# Shaping a minibinder for NusG

The target is the bacterial transcription termination/antitermination protein NusG: MSKWYAVCTLPGREEKVGLELQNRINSKSMQDVITNVFIPTEEVMEIRRGEKRIVKRNLFPGYILVKMKWSEEGRLLIKETSGTIKFAGSNNEPAPLEDDEVEKILQVVEKRREKPQSKSVFEKGERVKIIEGPFVSLEGIVGELNPEKGKLQVMISIFGRETPVELECWQVESI

The starting binder has 64 residues: SSYNSPGYTIFMILRNVMRRFYEEKIRELEKKGASEEEIERLRREMERVMREMKRNYEWYLRNQ

The predicted pose of the binder on its target:
């Protein structure tokens, strides 16, 4: 019986490892043992140097989900795939995810796909220009960031005084 | 809010999966009368896994 498992990787390597795993599954004709390789991601719109970009962000860093019949063949294929570290769980007994837990993950991914979020990639200390609002055309330096709320503080100079202003990420652009 | 993000939600799901798994294993060992040393080893393993998951989530926060 197939169950879902988490396979550990280094954060940021999931897509590359997942592709390699899929290639090995195909080359060894193991598709009936390892039936699914899933990496929860979202597409995020970023504004960088005035350009809009769609980037893919991993929602489950350091892990790949695999659906498989637990077997020595499947375990070895995954262990031998470049970039895998171990199954999540104890050394020789992986922790399977229950169907309702996987369904929750899938729902989170599906909900995010229907309502994409804008993500700011601004860094503290970066120079920006304000493109909307009452401070439009002023330039400033990014201070505190609140990326989860899509907000940032920008330090602007008004009559020689540094003044902090809270802005939404879409109200500024990098210079 | 910061704790309603999809990344946080998935992180909490995995944390709960690992907690359930290790707590079940510890209960099984206790019922078998396993040594305190064996049970403590499993608790330490659970703690290492929890720290690893937290570090991965912190990586996610830095890379959003």

The site combines hydrophobic target residues, including Phe60, Pro61 and Tyr63, with a loop running from Ala88 to Glu98 and a helix bearing Glu101, Ile105 and Val108. The binder lays two helices across it. Every outcome here is predicted from a computed structure of the two proteins together, and nothing is measured.

## The hydrophobic middle and the neighboring loop

What happens with M18R, in the binder's first helix? Predicted affinity falls sharply. Met18 rests against target Ala88 and Ala95, whereas the arginine candidate cannot be placed with confidence. Those small, nonpolar side chains probably offer nothing to compensate for burying a charge.

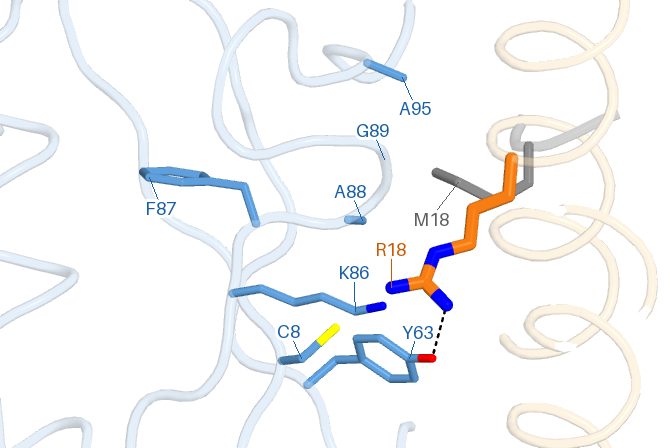
M18R near target Ala88 and Ala95, with the old side chain gray, the new one orange and target residues blue. These views use one predicted model apiece and draw its polar contacts as dashes; the discussion ignores those that don't recur across predictions.

How does L14I+R20Q fare? By the model, it is far less likely to bind, and no reliable pose emerges. Binder Leu14 normally meets target Phe60 and Tyr63, while Arg20 forms salt bridges with target Glu98 and Glu101. Isoleucine branches closer to the backbone and glutamine lacks the charge, so either substitution could be responsible.

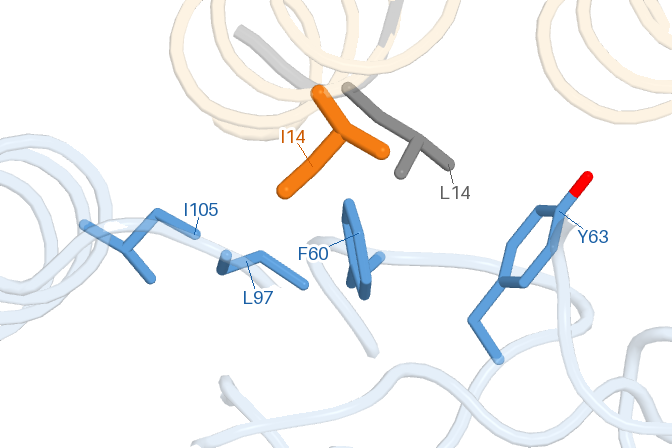
L14I laid onto the earlier pose, with target Phe60, Tyr63, Leu97 and Ile105.

And V49T+M53L, in the second helix? This candidate is superior by the score and becomes the working design. Met53 touches target Tyr63; Leu53 reaches Phe60 as well. The pose shifts, bringing binder Ile10 to target Pro40 and binder Phe11 to Phe60, though some other contacts lapse. Position 49 has no steady contact before or after, which suggests that leucine's fit against the rings matters, but neither substitution is tested alone.

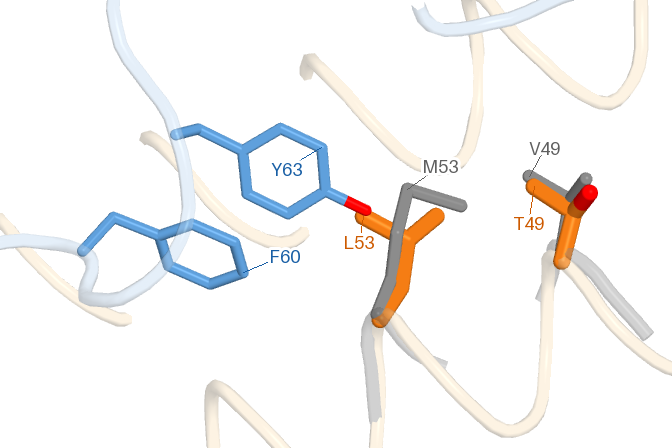
V49T+M53L, with target Phe60 and Tyr63.

What does F21K do beside the target loop? It makes binding much less likely in the model. Binder Phe21 spreads across target Gly89, Ser90, Glu93, Pro94 and Ala95, and of these lysine keeps only Ala95. The binder shifts and picks up contacts with target Trp170 and Glu132, but these apparently cannot replace a broad ring lying on the loop.

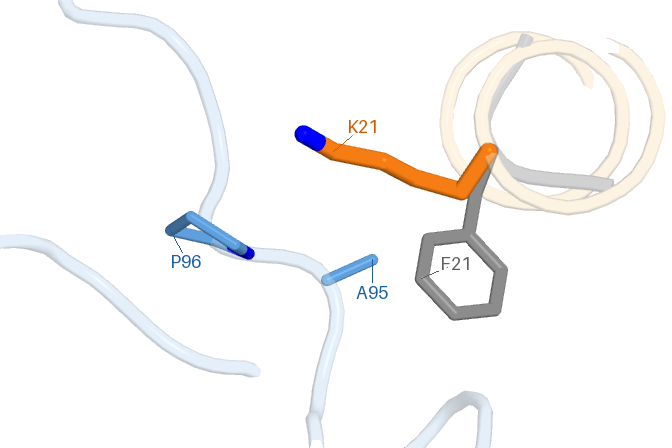
F21K near target Ala95 and Pro96, with the old binder laid onto the new pose.

## Around target Leu59 and the target helix

Does Y60F change anything? Predicted affinity stays about level, so the working design keeps Tyr60. Both rings lie against target Leu59 and Pro61, suggesting that the hydroxyl contributes little.

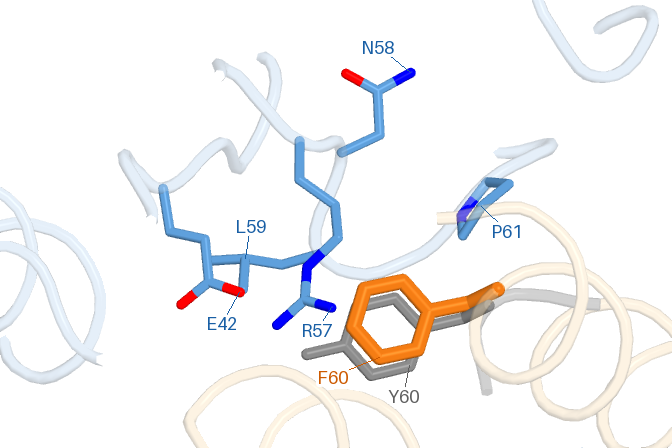
Y60F beside target Leu59 and Pro61, with the old binder laid onto the new pose.

What about the isomer swap I10L? The two designs are comparable by the score, and Ile10 stays. Leucine retains target Pro40, Phe60, Ile105 and Val108 and adds Leu59. In the shifted pose, binder Asn56 gains a hydrogen bond to target Tyr63 while binder Leu53 loses Phe60, so gains and losses may cancel.

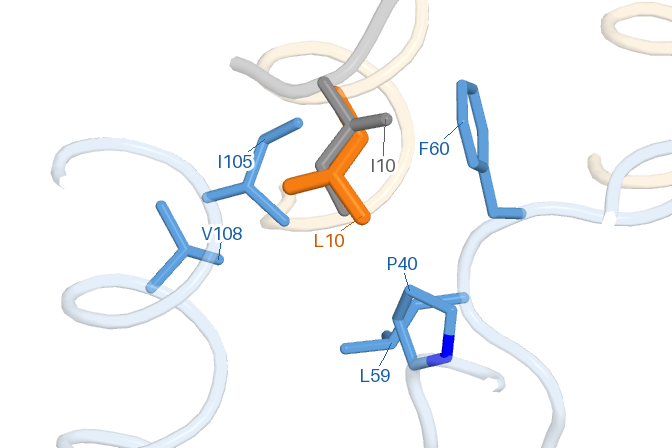
I10L among target Pro40, Leu59, Phe60, Ile105 and Val108.

Where does I13F+K25L lead? To a candidate far inferior by the score. Binder Ile13 sits against target Glu101, Lys104 and Ile105; phenylalanine loses Lys104. Leu25 only grazes the loop, giving up Lys25's salt bridge to target Glu93. The binder also moves, parting its Ile10 from target Pro40 and its Phe11 from Phe60. The bulky ring may displace the helix, although the two effects cannot be separated.

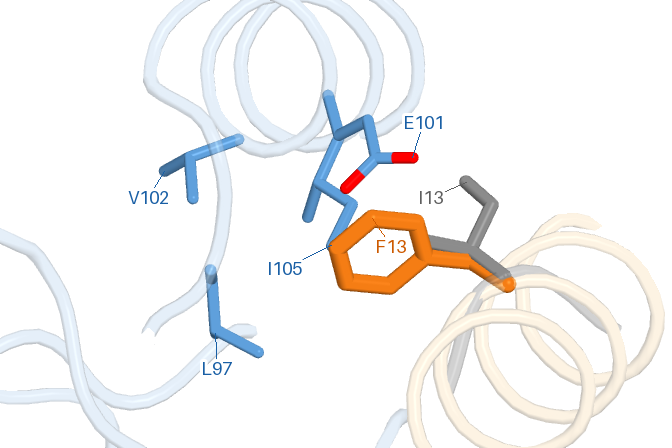
I13F near target Glu101 and Ile105, with the old binder laid onto the new pose.

## The target loop and its charged flanks

How does the model treat R20E+F21M? Binding becomes far less likely, with no dependable pose. Glutamate puts a negative charge where binder Arg20 pairs with target Glu98 and Glu101, and methionine removes the ring covering the loop. Repulsion and lost packing are both plausible causes.

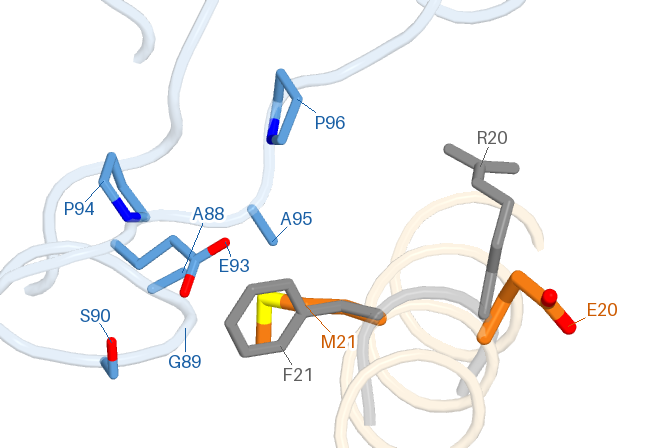
R20E+F21M laid onto the earlier pose, with target Gly89, Ser90, Glu93, Pro94 and Ala95.

What follows from E52A? Predicted affinity hardly moves, and Glu52 is retained. Alanine gives up the salt bridge to target Lys86 and merely brushes Tyr63, which binder Asn56 now contacts. The bridge appears dispensable, perhaps because water competes well for both charges.

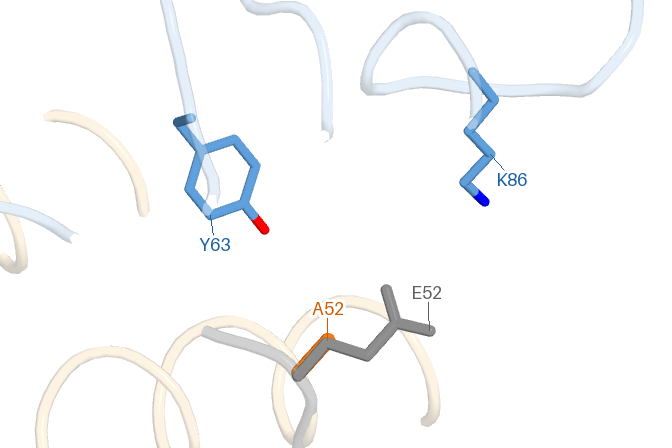
E52A, with target Tyr63 and Lys86.

What comes of removing a hydroxyl with Y22F? Predicted affinity rises, and the substitution joins the working design. Tyr22 hydrogen-bonds to the backbone of target Gly89; Phe22 instead lies against Gly89 and Ser90. Binder Val17 also gains target Glu101, and Asn56 gains target Tyr63. Close packing may be worth more here than a hydrogen bond that requires shedding water.

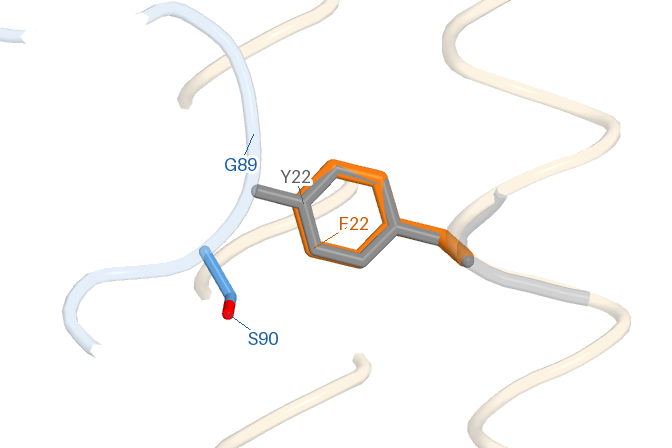
Y22F beside target Gly89 and Ser90, with the old binder laid onto the new pose.

## The aromatic patch and the interface edges

What happens when side chains shrink in N56A+W59L? The candidate is more likely to bind, by the model, and both substitutions are carried forward. Asn56 touches target Pro61 and Tyr63, whereas Ala56 meets Phe60 and Tyr63. Binder Leu59 keeps tryptophan's partners, target Pro11 and Pro61. Some contacts disappear elsewhere, so added contact is no explanation. Alanine's nonpolar surface and preference for helices may help, but the credit belongs to the pair.

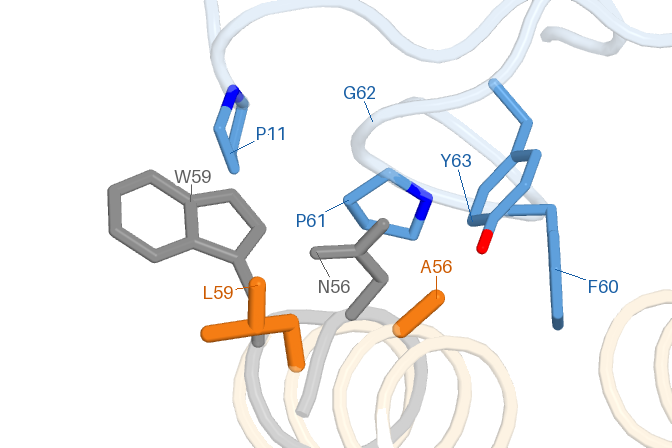
N56A+W59L, with target Pro11, Phe60, Pro61 and Tyr63.

And when rings arrive with K25Y+L53W? Predicted affinity drops steeply, and the binder's placement becomes uncertain. Tyrosine cannot keep Lys25's salt bridge to target Glu93, and tryptophan may be too large for Leu53's space against target Phe60 and Tyr63. Neither cause is isolated.

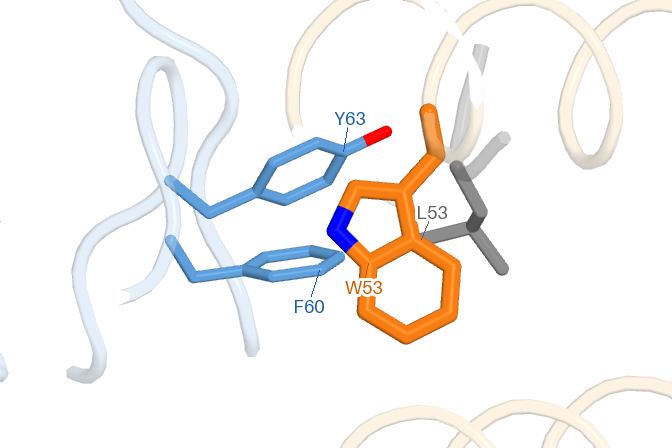
L53W laid onto the earlier pose, with target Phe60 and Tyr63.

How does I10V+E45N compare? It is inferior by the score. Val10 keeps target Phe60 and Ile105 but no longer reaches Pro40, while Asn45 loses Glu45's contact with target Ser90. Either shortened side chain could account for the decline.

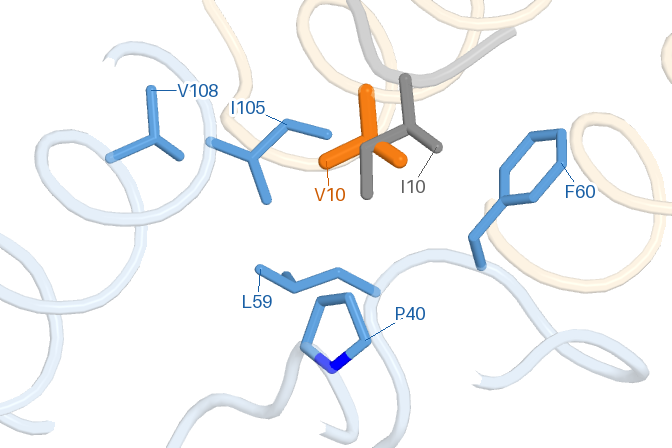
I10V, with target Pro40, Phe60 and Ile105.

What does E52Y bring? The result is roughly a tie by the score, so Glu52 remains. Tyrosine trades the salt bridge with target Lys86 for contacts with Cys8, Tyr63 and Ile85 and a hydrogen bond to the target's Thr9 backbone. Since alanine also ties, this position seems tolerant of very different chemistry.

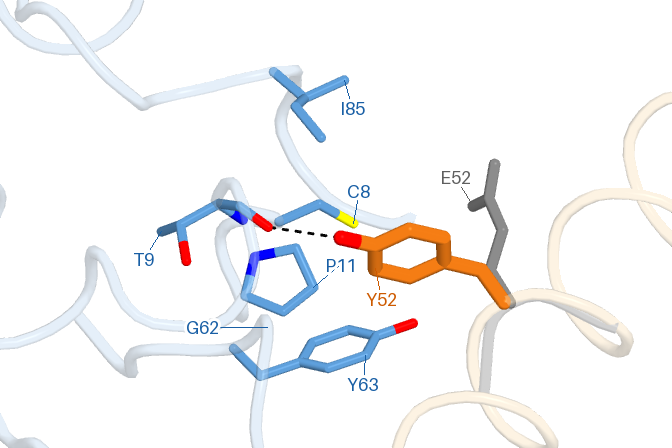
E52Y near target Cys8, Thr9, Tyr63 and Ile85, with the old binder laid onto the new pose.

Does F11L make a difference? By the model, binding is about as likely as before, and Phe11 stays. Leucine keeps the contact with target Phe60 and adds Trp170, so an aromatic ring seems unnecessary here.

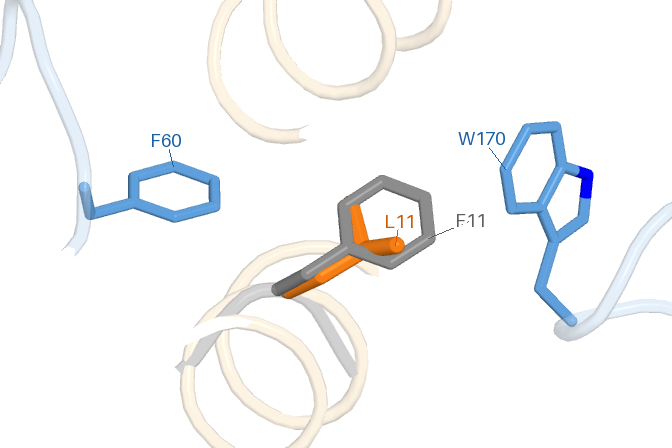
F11L with target Phe60 and Trp170, the old binder laid onto the new pose.

What does K25A do on its own? Predicted affinity is essentially unchanged, and the working design keeps Lys25. The salt bridge to target Glu93 vanishes, while binder Glu45 gains target Asn91. Losing that bridge is therefore unlikely, by itself, to explain the earlier pairs containing K25L or K25Y.

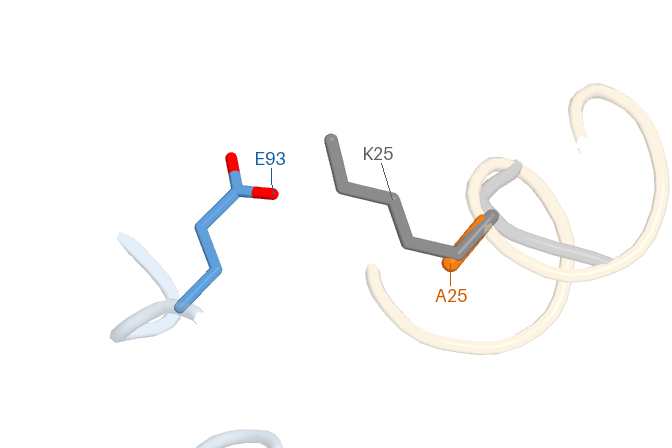
K25A, with target Glu93.

How does E45N+A56F turn out? It is far inferior by the score. Asn45 only skims target Ser90 and Asn91, where Glu45 rests on Ser90. Phe56 extends beyond alanine's partners, target Phe60 and Tyr63, to Cys8, Pro11, Pro61 and Gly62. These extra contacts may reflect crowding, though E45N appears in both this and another inferior candidate and could share the blame.

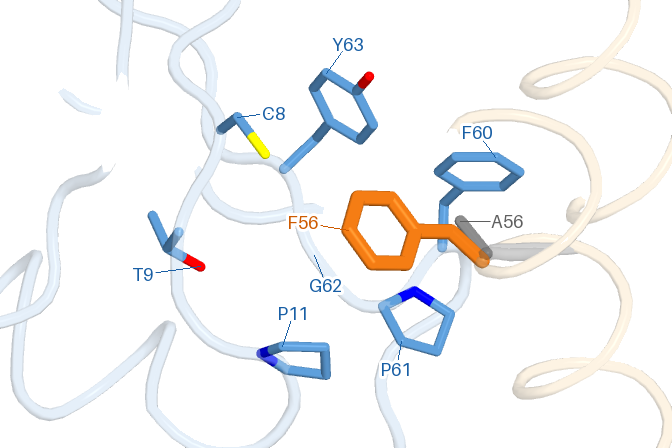
A56F among target Cys8, Pro11, Phe60, Pro61 and Tyr63, with the old binder laid onto the new pose.

## The whole interface

The best design carries Y22F+V49T+M53L+N56A+W59L and is far superior to the start by the score: SSYNSPGYTIFMILRNVMRRFFEEKIRELEKKGASEEEIERLRREMERTMRELKRAYELYLRNQ

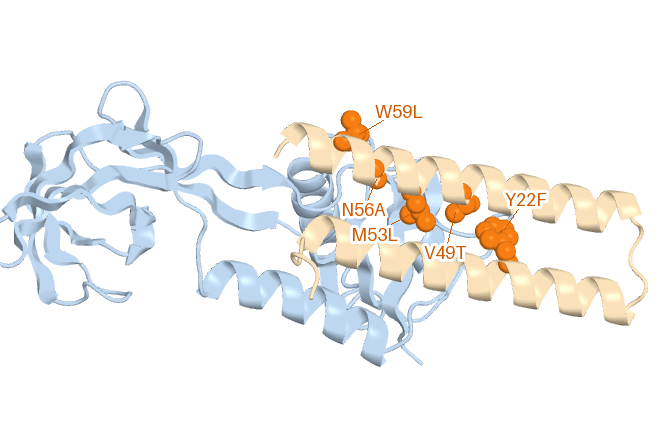
The final complex, with the target pale blue, the binder pale orange and side chains that differ from the start as orange spheres.

The predictions favor a nonpolar binder face with side chains sized to each part of the site. Against the target loop, they favor Met18 and the rings of Phe21 and Phe22. Around target Phe60, Pro61 and Tyr63, they favor modest aliphatic residues: binder Leu14, Leu53, Ala56 and Leu59. Toward the target helix, binder position 10 takes isoleucine or leucine, alongside Ile13 and a positive Arg20 facing target Glu101. The preferences at 13, 14, 20, 53, 56 and 59 rest on paired substitutions and are less certain.

Binder positions 11, 25, 52 and 60 tolerate the single substitutions tried. The predictions argue against positive charge at 18 or 21 and, more tentatively, against large rings at 13, 53 or 56 and the loss of Arg20's charge.